# Designing a minibinder for a Flavobacteriaceae mobilization protein

The target was a mobilization protein from Flavobacteriaceae, or possibly one domain of it.

Target sequence: MNRKNNPKNKNITVRVNERQYWEFNEIAHSHDLSVSEWANHLLSKHKNSYGKTENKEELIEGIDLTIKKMEFICQVLEKLKSEYKTFYDKTVDLAITNMKLTEKLIELKKFKRKLQN

Starting binder sequence: MKKEIKLLKELYKDLTEVREFLAELYEDSGDEEVKELLPILGDAFEDVKKVVKRISKMLKEEEE

Folding the sequences together gives this model.
């Protein structure tokens, strides 16, 4: 459909309670928009996002499981470094790998926090 | 999320290095406790793969 021939001439009605009414008006006004303008922009921008909250929660759970296993692996590598210090070349490689894992663990924790906010 | 996929693929590579190290340590030491860590590491590989798959799916949904 041509953009020039696509006027706003249809309504969608949504019933809200009193708390929602005040909250939505406050949000819209903080952006210098009417509630209708704000709602239209929000719905248009996120029209394909329905159900994605559940996917996000599954992703957070998966990241959390990965973090926990990485923490265990890092702990084990520290223990092995202590136990096998007579294999110095191997313990240096182990320390380098453990540092790489630790750096990535920090980044995964940042990603998890970002998803939760 | 492309940055996070790259991070997870690099993590997978690092876990491969851990696996290679543990295999060498078991070969050198004969420590059965080291050998027993290999299945746990396998579980970590699977967790990383699942997270990458979920992120990839979410990126596809955003393109639609």
């Amino acid at each position: 459909m041509n953009r020039k021939n696509n006027p706003k001439n249809k309504n969608i009605t949504v019933r809200v309670n009193e708390r929602q009414y005040w909250e939505f008006n406050e949000i819209a006004h903080s952006h210098d928009l009417s509630v209708s303008e704000w709602a239209n922009h929000l719905l248009s921008k996120h029209k394909n996002s329905y159900g994605k909250t559940e996917n996000k929660e599954e992703l957070i759970e998966g990241i959390d499981l990965t973090i926990k296993k990485m923490e265990f692996i890092c702990q084990v590598l520290e223990k092995l470094k202590s136990e096998y210090k007579t294999f110095y070349d191997k313990t240096v490689d182990l320390a380098i790998t453990n540092m790489k894992l630790t750096e990535k663990l920090i980044e995964l924790k940042k990603f998890k926090r970002k998803l939760q906010n | 999320m492309k940055k996070e996929i790259k991070l997870l693929k690099e993590l997978y590579k690092d876990l491969t290095e851990v696996r290679e190290f543990l295999a060498e340590l078991y070969e050198d030491s004969g420590d059965e406790e080291v050998k027993e860590l290999l299945p746990i590491l396998g579980d970590a590989f699977e967790d990383v793969k699942k997270v990458v798959k979920r992120i990839s799916k979410m990126l596809k949904e955003e393109e639609e």

Every structure and outcome described here came from prediction, and none was measured in a laboratory.

## The facing sides of the two helices

The first candidate carried the binder replacements F21Y and I55T and was predicted to bind about as tightly as the starting design, which remained the working design. In helix 1, F21 had rested against target K90 and L94; tyrosine kept L94 and exchanged K90 for D93. In helix 2, the smaller, more polar T55 retained target F111 but lost L59. Both replacements were either tolerated or offset each other.

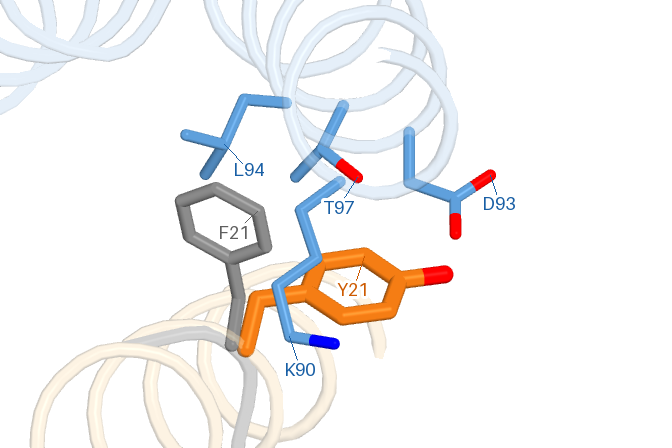
F21Y beside target K90, D93, L94 and T97, with the old side chain gray, the new one orange and target residues blue. Throughout, dashed lines are the polar contacts of just the one model drawn; the description keeps to bonds found in a majority of the models.

With E10W and V18M, both in helix 1, the next candidate fell far behind in the prediction. It yielded no reliable binding arrangement, so its contacts could not be read. E10 had only grazed target K104, whereas V18 had lain against target L77. Methionine may have been too long for that hydrophobic site, but the bulky tryptophan could also have been responsible.

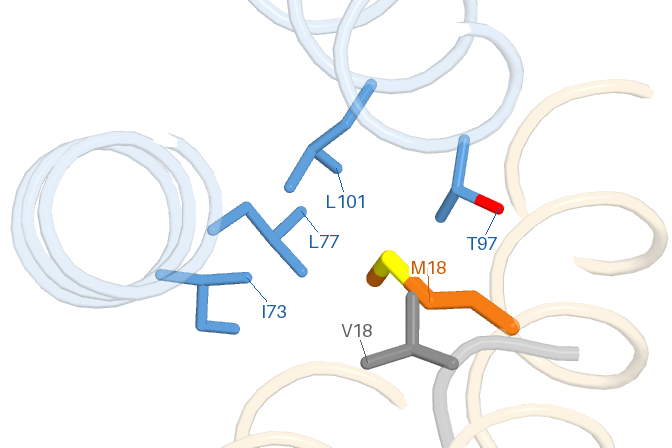
V18M with target I73, L77, T97 and L101.

V51A and E64A together were predicted to weaken binding. V51, in helix 2, had fitted against target G62 and I63, while alanine merely brushed L59 and I63. The binder's terminal residue 64 made no lasting contact in either form. The likelier cause was therefore at position 51: a glycine leaves a hollow on the target helix, and alanine has little with which to fill it.

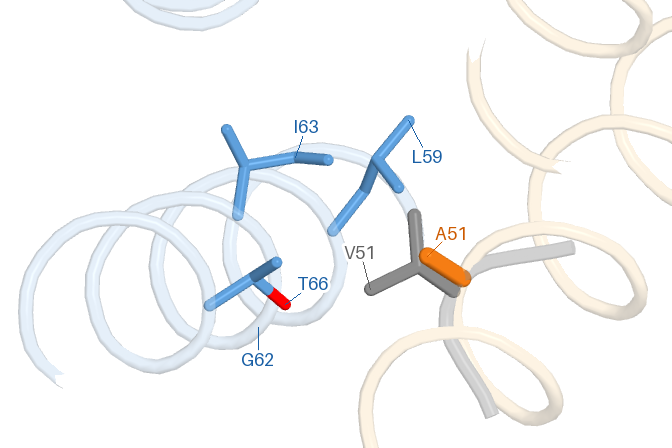
V51A with target L59, G62, I63 and T66.

## On either side of the connecting loop

The candidate combining D28E and E33K was predicted to bind more tightly and became the working design. Near the end of helix 1, D28 had scarcely reached target K90. Glutamate, longer by one methylene group, formed a salt bridge with that lysine and leaned against target F87. Binder E17 also gained a hydrogen bond to target T97. Position 33, in helix 2, had no persistent contact before or after. The added reach at 28 offered a plausible explanation, although the charge reversal at 33 was not tested separately.

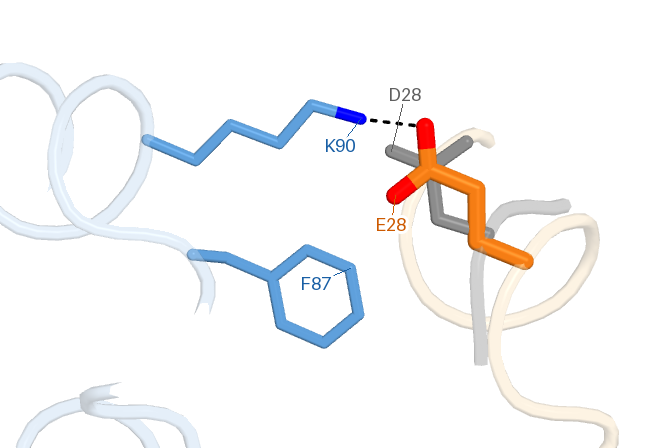
D28E with target F87 and K90.

V34L and L38A, in helix 2, were expected to hurt binding. L34 made fuller contact with target L80 than valine had, and position 38 stayed clear of the target. However, binder L25 lost its own contact with L80, and the hydrogen bond from E17 to target T97 disappeared. The larger residue may have displaced a neighbor, or trimming L38 may have loosened the binder's fold.

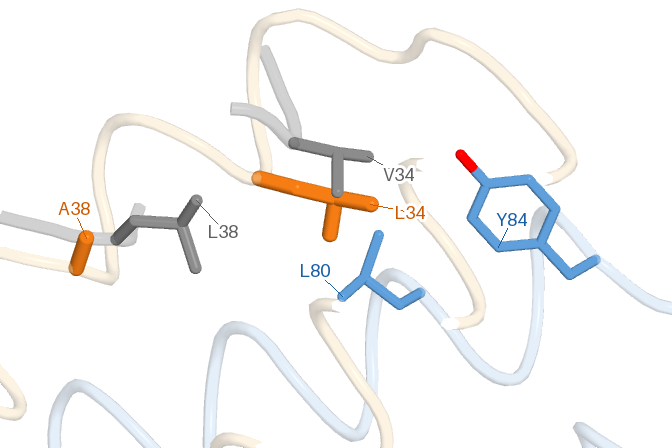
V34L and L38A with target L80 and Y84.

## The ends of the helices

A candidate with I55N and M58I, near the end of helix 2, scored below the working design in the prediction. I55 had touched target L59 and F111. Asparagine stayed against L59 and hydrogen-bonded to its backbone, but gave up F111, while I58 kept methionine's partners and added target E58. Farther away, binder D14 lost its packing against target K100 and K104. The new hydrogen bond apparently did not repay these losses.

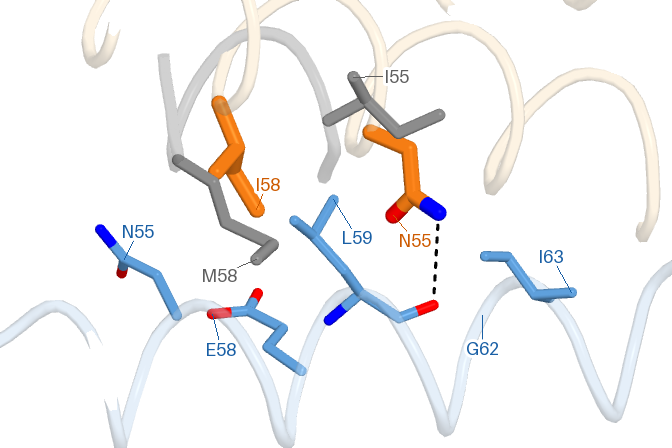
I55N and M58I with target N55, E58, L59, G62 and I63, the old binder overlaid on the new pose.

D31F and I55V were predicted to weaken binding greatly, leaving no dependable model of the complex. In the loop, D31 had hydrogen-bonded to target Y84 despite lying near the like charge of target E83. Phenylalanine removed that repulsion but could not preserve the bond. Since position 55 had accepted threonine, which is about the size of valine, the loop replacement was the stronger suspect.

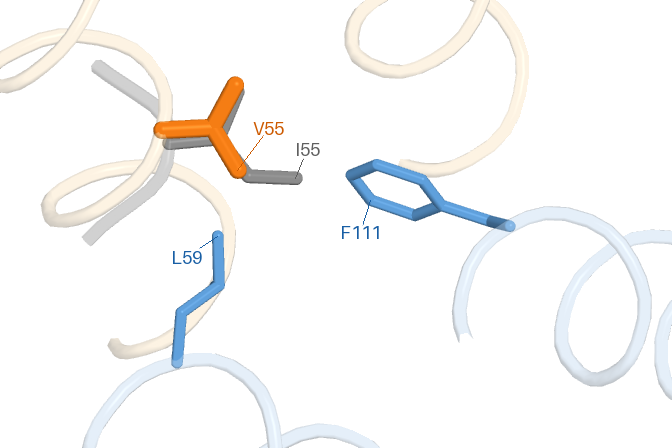
I55V with target L59 and F111.

Next came E4K and E17D in helix 1, and this candidate came out far behind, with no convincing predicted placement on the target. E4 had lain against target F111, close to K114, which a lysine might repel. E17 had formed a hydrogen bond with target T97 and a salt bridge with K100, both harder for the shorter aspartate to reach. Either replacement could have been costly.

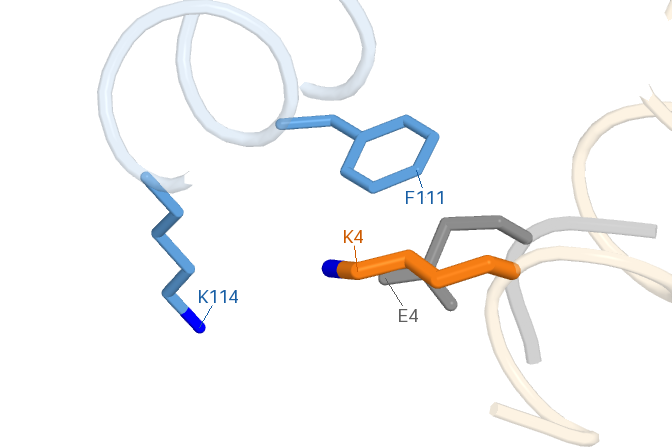
E4K with target F111 and K114.

The pair E4D and E28K was also expected to hurt greatly, and the binder's position again could not be resolved. Aspartate kept the charge at position 4 but offered less aliphatic surface to target F111. At 28, lysine put a positive charge where glutamate had paired with target K90. Repulsion there would fit the earlier result with D28E.

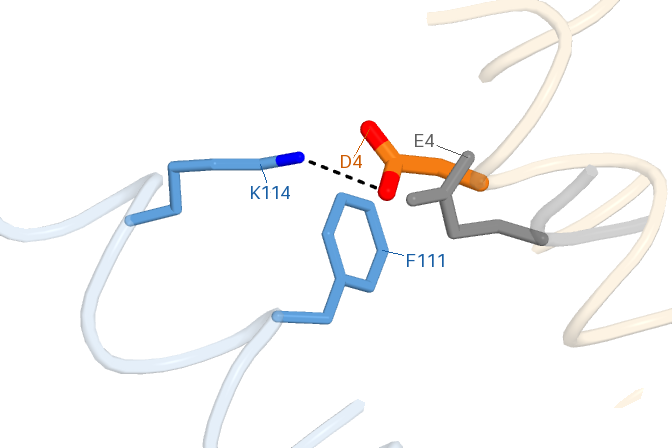
E4D with target F111 and K114.

## Helix 1 and its neighbors in helix 2

L11I and F45M gave a candidate predicted to bind much more tightly, and both were carried into the working design. In helix 1, I11 met the same target residues as leucine, M70 and K104. In helix 2, neither F45 nor M45 consistently touched the target. Binder E10 settled against target K104 and L15 against L101, while E17 lost its bonds to T97 and K100. These contacts did not explain so large a gain, though altered packing between the binder's helices might have improved the fit.

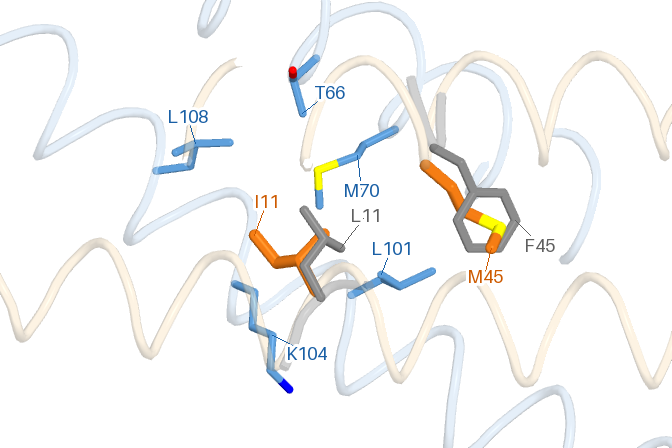
L11I and F45M with target T66, M70, L101, K104 and L108.

I11F and D14M put the following candidate far below the working design in the prediction, without a credible bound structure. An aromatic ring may have crowded the space beside target M70 and K104, which had accommodated leucine and isoleucine. D14 had touched target K100 and L101 and formed a salt bridge with K104, a pairing that neutral methionine could not make.

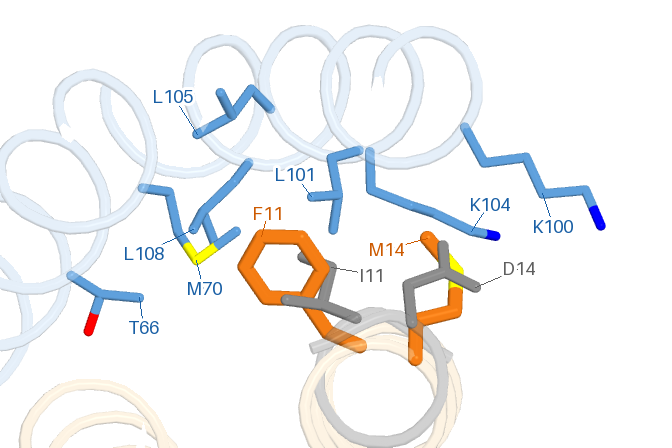
I11F and D14M with target T66, M70, K100, L101, K104, L105 and L108.

Predicted binding was essentially unchanged by F21D and V51L, and neither was kept. D21 still contacted target K90 and L94 but brought a negative charge close to D93. L51 preserved the contacts with target G62 and I63 and extended to T66. A gain at one site may have masked a loss at the other, but an aromatic ring at 21 did not appear essential.

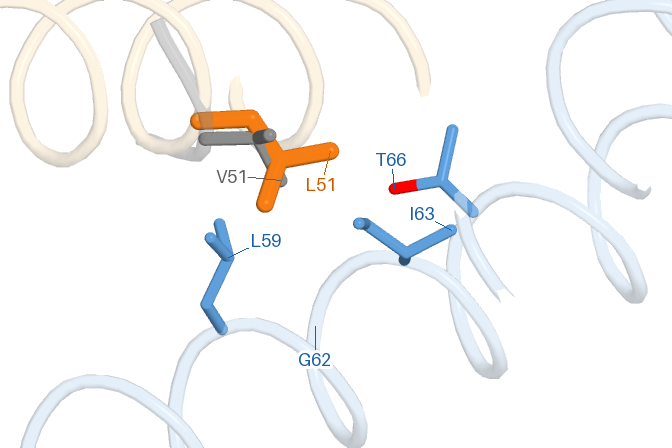
V51L with target L59, G62, I63 and T66.

The candidate with L7I and L25M, both in helix 1, was predicted to bind far more weakly. Position 7 still met target K104 and E107, and position 25 still met target Y84. Binder S29 moved from Y84 to F87, and I11 gained target L108. Such modest shifts left the large decline unexplained, and showed that replacements that look conservative can carry a substantial predicted cost.

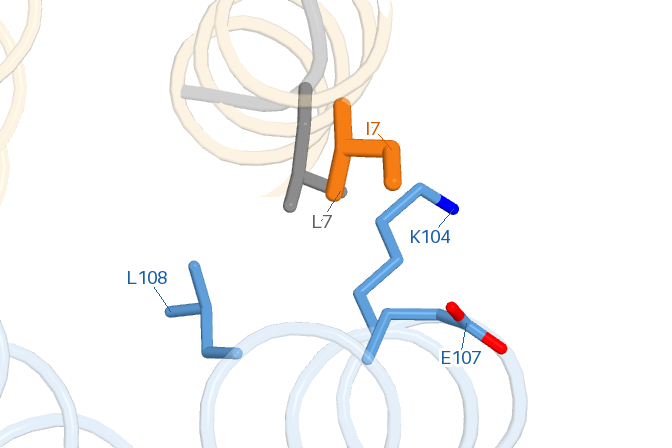
L7I with target K104, E107 and L108.

## Along the lysines and aromatic residues of the target

E24D and D31N came out behind in the prediction. In helix 1, E24 had both lain along target K90 and formed a salt bridge with it; aspartate kept only the bridge. In the loop, N31 preserved the hydrogen bond to target Y84. The visible loss was thus glutamate's nonpolar contact with the lysine, although removing the charge at 31 may also have mattered.

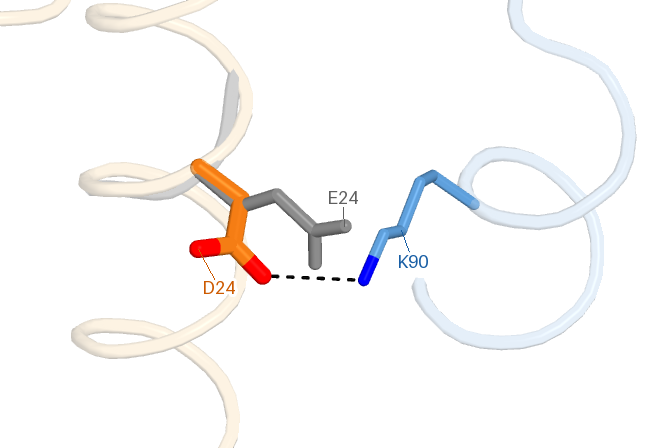
E24D with target K90.

A large weakening of binding was predicted for E10D and D14Q in helix 1. Q14 remained against target K100 and L101 but lost the salt bridge to K104. D10 took over that bridge, giving up the close packing E10 had made with the same lysine, and binder L7 lost K104 as well. As with D14M, the result suggested that the charge was needed at position 14, and a bridge from one turn away seemed a poor substitute.

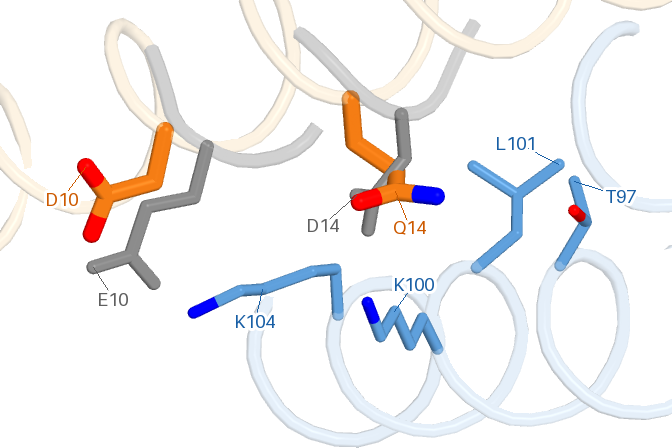
E10D and D14Q with target T97, K100, L101 and K104.

L25R and L41Y left the candidate far behind, with no trustworthy prediction of how it would sit. L25 in helix 1 had rested on target Y84, and L41 in helix 2 on target I73. Arginine introduced a positive charge in the neighborhood of target K90, and tyrosine added bulk and a hydroxyl at a nonpolar contact. Either could have disrupted the fit.

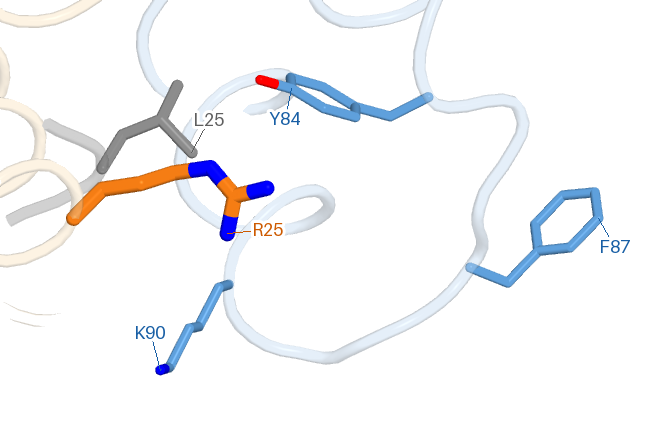
L25R with target Y84, F87 and K90.

The replacements E4Y and L41Q were expected to hurt binding. Y4 kept the contact with target F111 and added a hydrogen bond to K114, although binder K3 now lay near that same positive charge. Q41 only skimmed target I73. Together with the L41Y candidate, this pointed tentatively to a preference for a nonpolar side chain of leucine's size at 41.

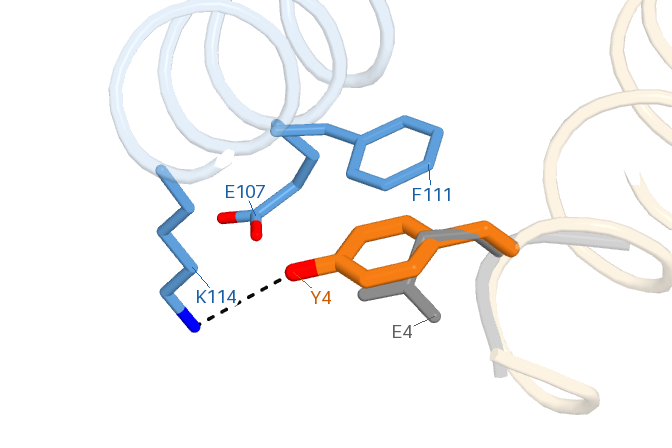
E4Y with target E107, F111 and K114.

L22S and A44S were predicted to strengthen binding, and this candidate became the working design. In helix 1, L22 had only brushed target L77 and L80, and serine similarly brushed L94. In helix 2, S44 lay against target K69 as alanine had. The clearer changes were elsewhere: binder V18 gained target L94, L37 gained I73, and L25 and S29 left Y84, with S29 moving to Y88. A smaller residue at 22 may have let the helices reseat, but neither serine was tested alone.

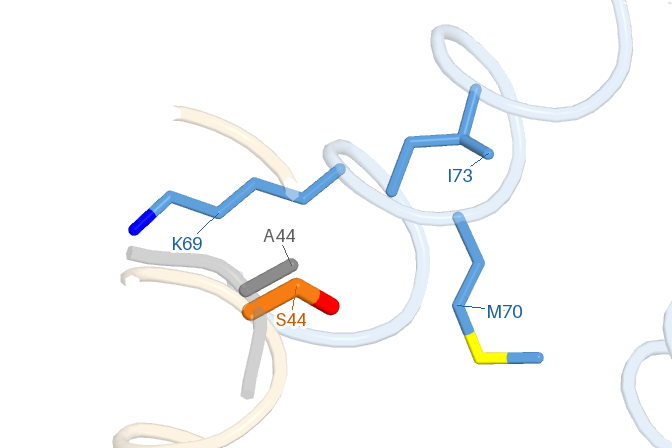
A44S with target K69, M70 and I73.

## The complete interface

The best design carried L11I, L22S, D28E, E33K, A44S and F45M. It was predicted to bind much more tightly than the starting design, with a confidently modelled interface.

Final binder sequence: MKKEIKLLKEIYKDLTEVREFSAELYEESGDEKVKELLPILGDSMEDVKKVVKRISKMLKEEEE

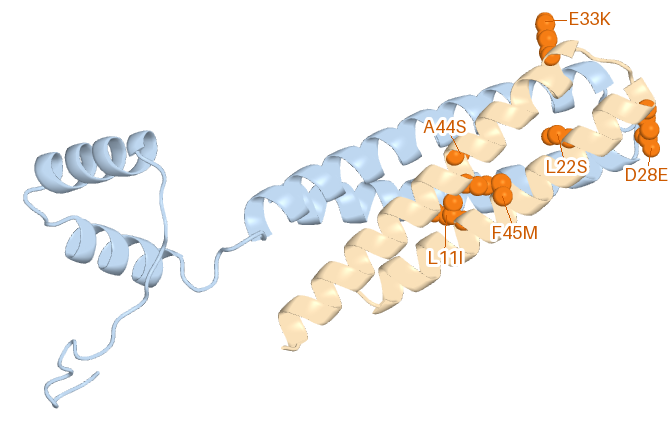
The final complex, with the target pale blue, the binder pale orange and side chains that differ from the start as orange spheres.

The predictions favored a nonpolar seam of moderately sized side chains. On binder helix 1, L7, I11, L15 and V18 covered target M70, L77, L101 and L108, and L25 lay against Y88. On helix 2, L37, I40 and L41 gathered around target I73, valine or leucine at 51 covered G62 and I63, and I55 spanned L59 and F111. Position 21 appeared more permissive.

Beside that seam, the predictions favored acids facing the target's lysines: D14 at K104 and the longer glutamate at 24 for K90. Glutamate also appeared preferable at 28, although it ended against target Y88 without its earlier salt bridge. Binder D47 paired with target K69 throughout the comparison of start and finish but was never varied, and D31 hydrogen-bonded to target Y84.

The changes to avoid, according to these predictions, were neutralizing D14, placing positive charge at 4, 25 or 28, adding bulk at 11, 18, 31 or 41, making 41 polar and shrinking 51 to alanine. Because replacements came in pairs, each of these preferences remained an inference.